# Mutating a helical minibinder against a TfoX N-terminal domain-containing protein

The target is a TfoX N-terminal domain-containing protein from Actinomycetota: MDDPKAHYDEIADELVAENPEVQLGQMMGMPCIKAGGKMIAGIWEEEMVFKLPDEAVREQALALAGAHLFAPGKRGRAFKEWVQVPAAHMSEWPRFADEAVRLRSI

The starting design is a 94-residue minibinder: SEELDELRELLIELYFELPELEDEGSEEIMRRIVEVMEDILEVIRAAGFDEELVRRFRELLEKAKRGEPIDDEEVVELMNEIYRERERQKRRRR

Co-folded model of the target and the binder:
Amino acid sequence: MDDPKAHYDEIADELVAENPEVQLGQMMGMPCIKAGGKMIAGIWEEEMVFKLPDEAVREQALALAGAHLFAPGKRGRAFKEWVQVPAAHMSEWPRFADEAVRLRSI
Amino acid sequence: SEELDELRELLIELYFELPELEDEGSEEIMRRIVEVMEDILEVIRAAGFDEELVRRFRELLEKAKRGEPIDDEEVVELMNEIYRERERQKRRRR
Repeated sequence: MDDPKAHYDEIADELVAENPEVQLGQMMGMPCIKAGGKMIAGIWEEEMVFKLPDEAVREQALALAGAHLFAPGKRGRAFKEWVQVPAAHMSEWPRFADEAVRLRSI
Repeated sequence: SEELDELRELLIELYFELPELEDEGSEEIMRRIVEVMEDILEVIRAAGFDEELVRRFRELLEKAKRGEPIDDEEVVELMNEIYRERERQKRRRR
């Protein structure tokens, strides 16, 4: 029923509407959300990825079943501040998108 | 094509590695960057990308292998050029 990309698009549009420093873009074809020119979130394989520099917020995201540190590519290299959240938890995506915007300067 | 999909994933991996160089020990991160760049170089060479683009990327890779500072903005700009060529090749293969 719910299309993950459509849900992402709604969230991204709302962030742009609410935050003057937020812009949408693509990085190597990966849809992304930028704040002050730096990527803070995006969508990868129909799952949202969030930059969460604050450990407590990051642990909250990681507690969702199936969430994990973002590890694009076959090497499995995980990026410590980036959390990938499954579409099964797309109701949580708006909250973590707001957190990523809030945390952008930390 | 499988090789062009792999190239995109490698470019994304490199994009996320570059900021890590500033935040963690540089020797291990640079080794990872070199490995990703070596894989990118092999794909673009084998796929017949523009020879000047391949040469410029090889030069950046050799700087990284020597431990010379690399400019993140220059790397990302070259990665975007590689991505655009990838898109052109993907259209040709339809």

The target site combines strands and loops. The strands supply M27, M30, M39 and W44, along with W82 and K34. The loops add the nonpolar M28, F70, P72 and F79, the acidic E45, and a basic stretch containing K74, R75 and R77.

The binder starts with its first helix across this surface, I12 and F16 facing the methionines and aromatic rings. Its second helix meets the target's arginines, and its fourth reaches the target's M28.

Every structure and every effect on binding here is computed, and none is measured. Each mutant is compared with the parent, meaning the best design so far. Mutations always refer to the binder.

## R8H, L10S, E17D and R32A

How would affinity compare if the binder differed from the parent only by R8H, L10S, E17D and R32A? It is predicted to be far lower, and the mutant cannot be placed reliably on the target.

In the parent, R8 hydrogen-bonds to the backbone of the target's M28 and G29, while L10 grazes its R75. The binder's E17 forms a salt bridge with the target's R77 and rests on F79, and the binder's R32 also lies against R77. Aspartate keeps glutamate's charge with less reach, and alanine removes most of a side chain, but no single mutation can be blamed.

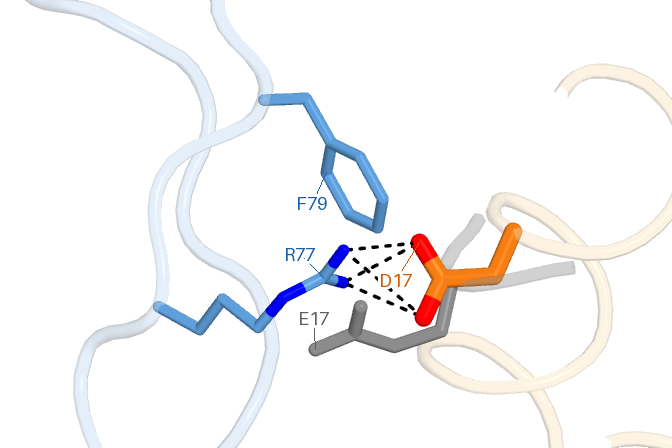
E17D beside the target's R77 and F79, with the old side chain in gray, the new one in orange and target residues in blue. Each close-up shows one of several predicted models, with close polar atoms joined by dashes; the discussion ignores those that don't recur across predictions.

## Y15W, E17Q, E20Q and R32K

Do Y15W, E17Q, E20Q and R32K favour or disfavour binding? The prediction strongly disfavours this mutant, leaving no trustworthy bound arrangement.

The two glutamines neutralise acids that both pair with the target's R77, while K32 keeps a positive charge at a position beside it. Tryptophan also puts a larger ring where Y15 touches the target's M27. Poorer charge matching or crowding could each contribute.

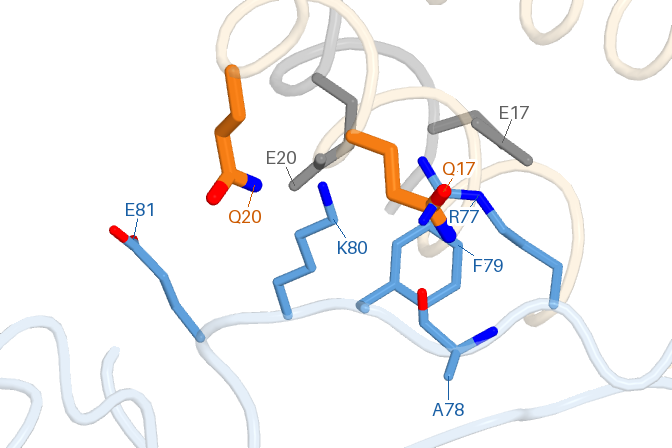
E20Q and E17Q, laid onto the parent's pose, near the target's R77, F79 and K80.

## E13Q, F16Y, R32Q and D39I

What do E13Q, F16Y, R32Q and D39I do to the bound state? It is predicted to be heavily destabilised, with no dependable pose.

The parent's F16 nestles among the target's M27, M39, F70, F79 and W82, where tyrosine's hydroxyl might struggle to find a partner. The mutant also gives up the binder's E13 and D39, both paired with the target's R75. Removing the like charge of R32 beside the target's R77 does not rescue the combination.

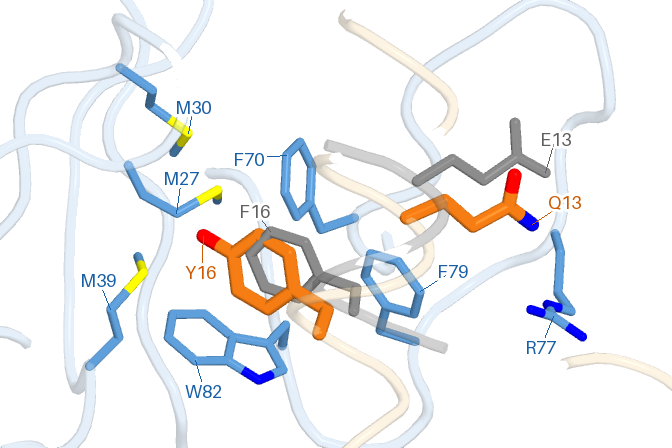
F16Y and E13Q, with target residues including M27, M39, F70, F79 and W82.

## R8Q

What happens to binding in the R8Q mutant? It is predicted to stay put, so the parent is kept.

Arginine hydrogen-bonds to the backbone of the target's M28 and G29, and glutamine holds on to M28 alone. A neutral amide can donate to a backbone carbonyl too, which suggests that position 8 does not need a positive charge.

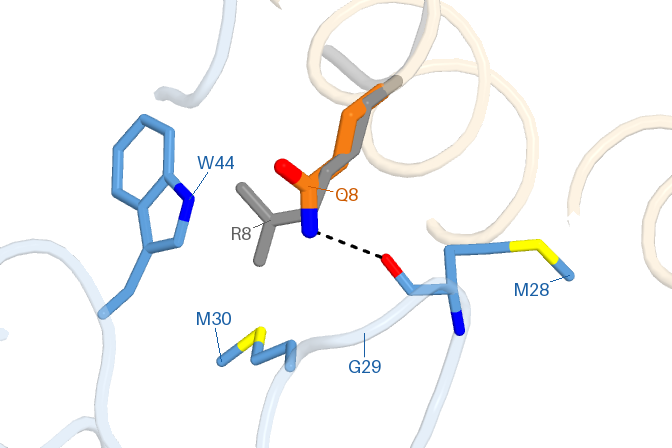
R8Q next to the target's M28, G29 and W44.

## R8F, L11W, D39Y and Y83E

Would a binder carrying R8F, L11W, D39Y and Y83E have higher or lower affinity? Much lower, by prediction, and no convincing complex emerges.

Three of these positions surround the target's M28. Phenylalanine cannot make R8's side-chain hydrogen bonds, tryptophan is much bulkier than L11, and glutamate replaces the ring of Y83 with a charge. The binder's D39 also loses the charge that pairs it with the target's R75. Any of these could matter.

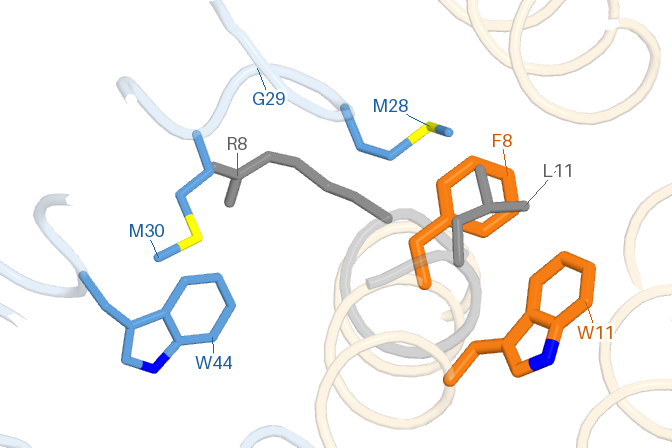
R8F and L11W, laid onto the parent's pose, around the target's M28, G29, M30 and W44.

## E9D, D39E, M79L and Y83E

Is binding helped or hindered by E9D, D39E, M79L and Y83E? It is predicted to be severely hindered, and the binder's placement becomes uncertain.

Two swaps only alter the length of an acid: E9, near the target's E45, and D39, paired with its R75. The binder's M79 and Y83 both cover the target's M28. Y83E is the most drastic change and is shared with the previous mutant, making it a suspect, though it is never tested alone.

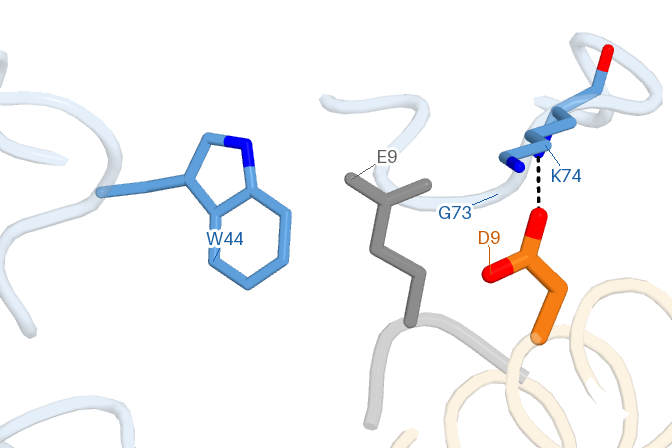
E9D near the target's W44, G73 and K74.

## L10I, L11D, E13Q and D39M

How does the complex fare with L10I, L11D, E13Q and D39M? It is predicted to be far less stable, with no credible pose, so the starting design remains the parent.

L10I is a mild swap at the rim, but L11D puts a charge where leucine lies against the target's nonpolar M28. E13Q and D39M remove both acidic partners of the target's R75. The mutant may therefore be losing hydrophobic packing and charge pairing together.

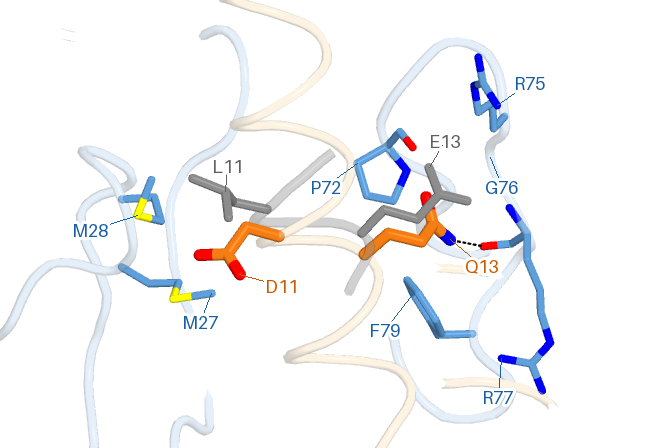
E13Q and L11D, with the target's M27, M28, P72, R75 and R77.

## E17L

Which way does binding move with E17L? It is predicted to go up, and this mutant becomes the parent.

Glutamate touches the target's R77 and F79, forming a salt bridge with the arginine. Leucine keeps only F79. A plausible reading is that a nonpolar side chain suits that ring better, and that an exposed salt bridge is worth little once the cost of shedding water is paid.

The interface also shifts. The binder's I12 gains the target's M30 and F70, and its E6 pairs with K74. The binder's E13 and E35 give up their bonds to the target's R75 and pair with R77 instead, so that arginine still has partners.

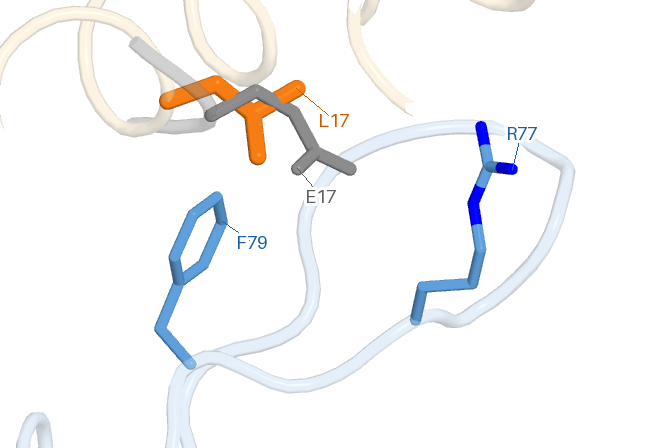
E17L beside the target's R77 and F79.

## N80E

How would affinity compare with N80E added to the new parent? It is predicted to be roughly unchanged, and the mutation is not kept.

The binder's N80 only brushes the target's M28, whereas the longer glutamate rests against it. The extra contact brings no evident benefit, perhaps because a charged side chain is an indifferent partner for methionine.

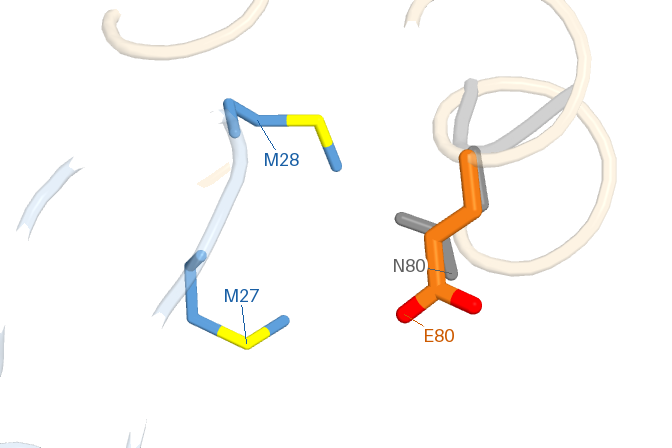
N80E near the target's M27 and M28.

## E9Q, E13N, E35I and D39N

Do E9Q, E13N, E35I and D39N work for or against binding? Against it, in the prediction, so the parent stands.

Q9 keeps its predecessor's contact with the target's W44, adds G73 and no longer puts a like charge near E45. But the binder's E13 and E35 lose their salt bridges to the target's R77, and its D39 loses those to K74 and R75. N13 finds the backbone of the target's P72, while I35 and N39 make no lasting contact. Stripping so many acids from opposite a basic loop probably explains the decline.

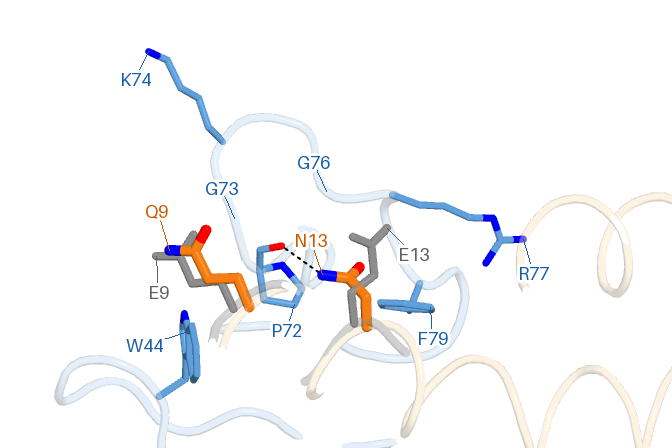
E13N and E9Q, with the target's W44, P72, G73, K74 and R77.

## E38Q

What is the impact of E38Q on the bound state? It is predicted to be essentially unaltered, and the parent stays.

Neither side chain makes a persistent contact with the target. An acid on the binder's second helix seems dispensable when it has no partner across the interface.

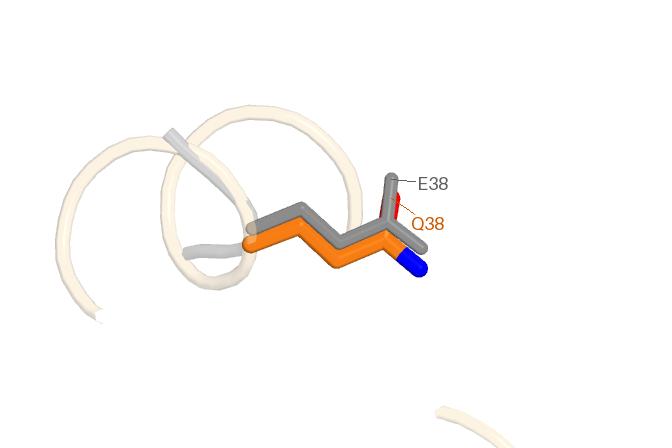
E38Q, with no target residue close enough to be drawn.

## D23E

What becomes of binding with D23E? It is predicted to stay about level, so the mutation is left behind.

The binder's D23 has no consistent contact, while the longer glutamate reaches the target's K51 and forms a salt bridge. Such a peripheral pair may gain little over leaving both charges in water.

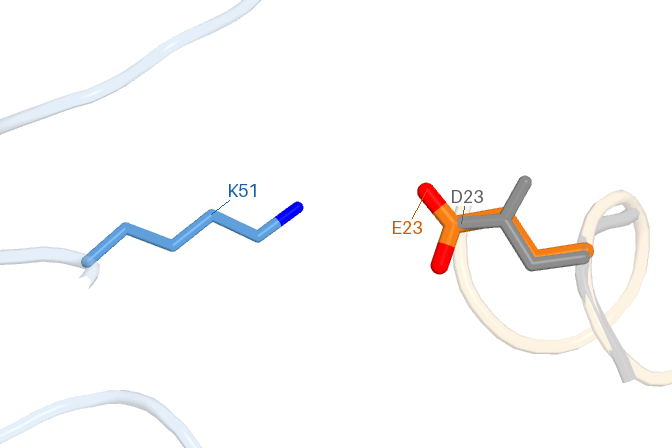
D23E and the target's K51.

## R8H, E9R, L10D and M79S

Where would R8H, E9R, L10D and M79S leave affinity? It is predicted to be higher, and all four mutations join E17L in the new parent.

H8 keeps a hydrogen bond to the backbone of the target's M28 and adds packing on W44. R9 replaces an acid near the target's E45 and lies along P72 and G73, no longer touching W44. Where L10 had no steady contact, D10 touches the target's K74 and hydrogen-bonds to its backbone. The binder's S79 largely lets go of the target's M28, which its Y15 now reaches.

The binder's E6 and D39 lose their salt bridges to the target's K74, so the gain may come from a closer fit along the loop and less repulsion. No mutation can claim it alone. R8H also appears in the very first mutant, which shows how little a group's result says about each member.

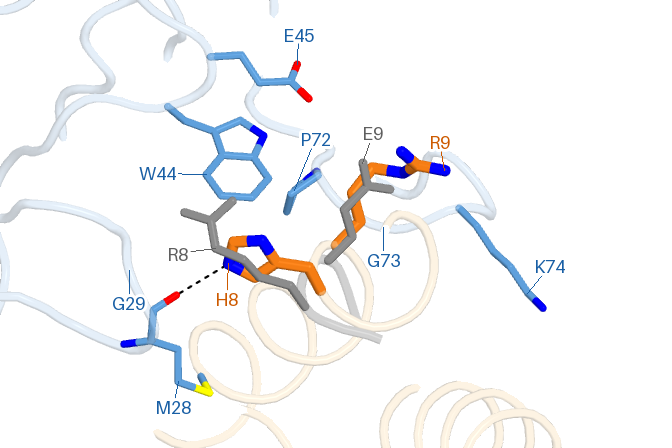
E9R and R8H, with the target's M28, W44, E45, P72 and G73.

## D10G, I12F, Y15L and S79A

Are D10G, I12F, Y15L and S79A favourable for binding? They are predicted to be unfavourable, and none is kept.

Glycine loses D10's hold on the target's K74 and tends to weaken helices. F12 retains most of isoleucine's neighbours but misses the target's F70, and L15 falls short of its M39. The binder's position 79 stays marginal, and its H8 slips off the target's W44. Looser central packing and the lost loop contact are both plausible causes.

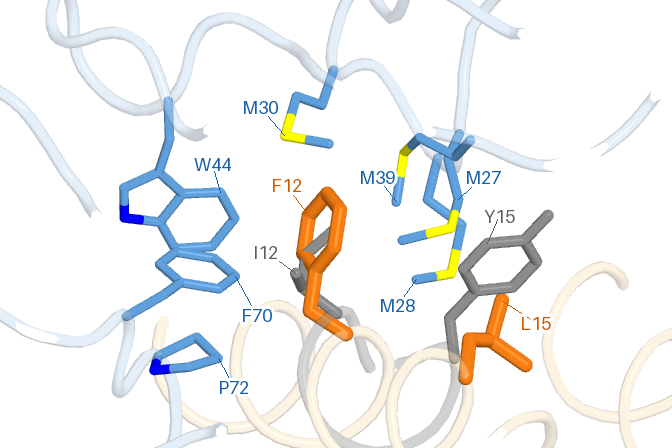
I12F and Y15L among the target's M27, M28, M30, M39, W44 and F70.

## N80E on the current parent

How does the bound state respond to N80E in this background? Its predicted stability is about the same, and the parent is unchanged.

Where asparagine just skims the target's M28, glutamate packs against it and hydrogen-bonds to its backbone. Two different parents now give the same answer, suggesting that this edge position contributes little.

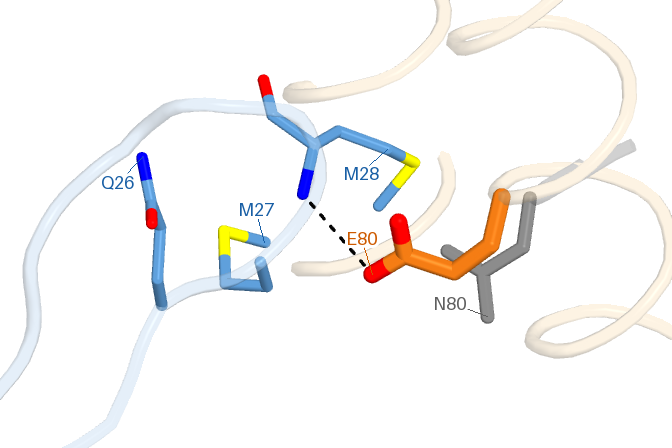
N80E beside the target's Q26, M27 and M28.

## E13A

Does binding rise or fall with E13A? It is predicted to hold steady, so E13 stays.

In this parent, E13 lies against the target's G73 and F79 without a salt bridge. Alanine makes only glancing contact there, and the binder's R9, D10 and Y15 each lose some packing, while its E35 gains the target's R75. A large side chain at position 13 appears optional in this background.

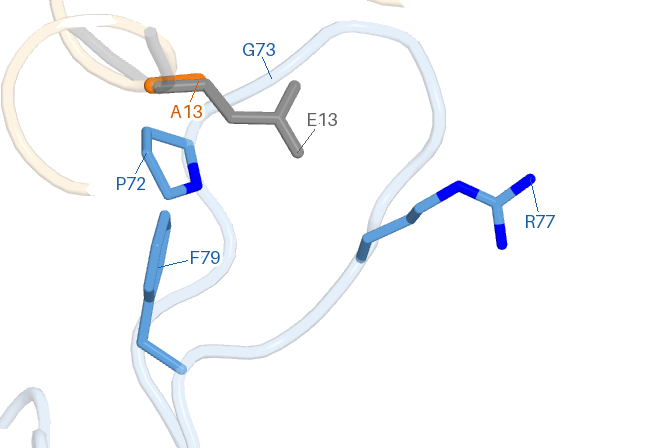
E13A near the target's P72, G73, R77 and F79.

## D10Y, F16M, R32E and V36D

How would affinity change with D10Y, F16M, R32E and V36D? It is predicted to drop sharply, and the parent is retained.

M16 still touches the target's M39, F70, F79 and W82 but loses M27 and M30, which phenylalanine reaches. Y10 gives up the hydrogen bond to the target's K74 backbone, and E32 gives up the one to its A78 while scarcely meeting R77. D36 gains salt bridges with the target's R75 and R77, although the binder's E35 loses its own to R77. The new charge pairs apparently cannot offset the lost packing and backbone bonds.

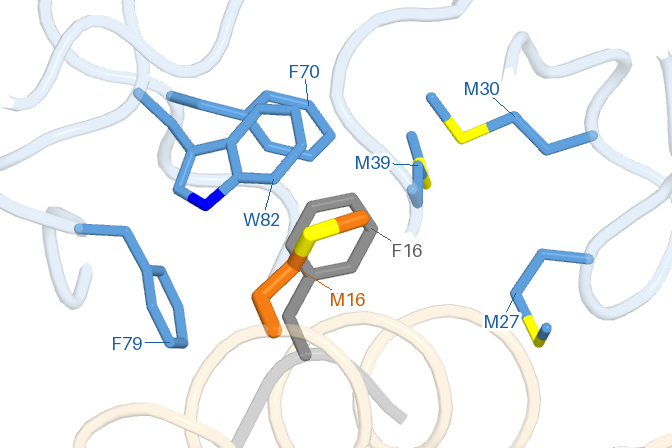
F16M among the target's M27, M30, M39, F70, F79 and W82.

## The best design

The best design carries R8H, E9R, L10D, E17L and M79S. It is predicted to bind better than the start, with a confidently modelled interface.

Its sequence is: SEELDELHRDLIELYFLLPELEDEGSEEIMRRIVEVMEDILEVIRAAGFDEELVRRFRELLEKAKRGEPIDDEEVVELSNEIYRERERQKRRRR

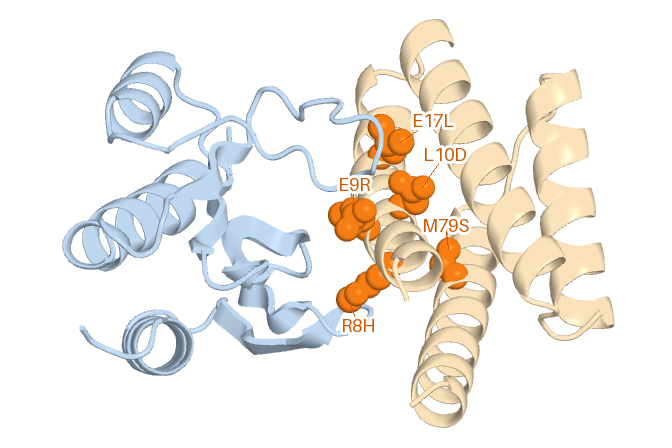
The final complex, with the target in pale blue, the binder in pale orange and side chains that differ from the start as orange spheres.

## What this target wants

The predictions favour a hydrophobic centre on the binder's first helix. I12 and F16 cover the target's methionines and aromatic rings, while L11, Y15 and the fourth helix's Y83 gather around its M28. Every mutant altering one of these fares worse, though always alongside other changes. The clearest single lesson is at position 17, where leucine is preferred to glutamate against the target's F79.

Around that centre, the predictions favour side chains that hydrogen-bond to the target's backbone: H8 to M28, D10 to K74 and R32 to A78. The best design also has arginine at position 9, away from the repulsion an acid meets near the target's E45, and acids at 35 and 39 facing the target's R77 and R75.

The models argue against putting charges into the hydrophobic contacts, reshaping the central side chains or removing several loop-facing acids together. Extra contacts at the rim, as at binder positions 23 and 80, bring no predicted gain.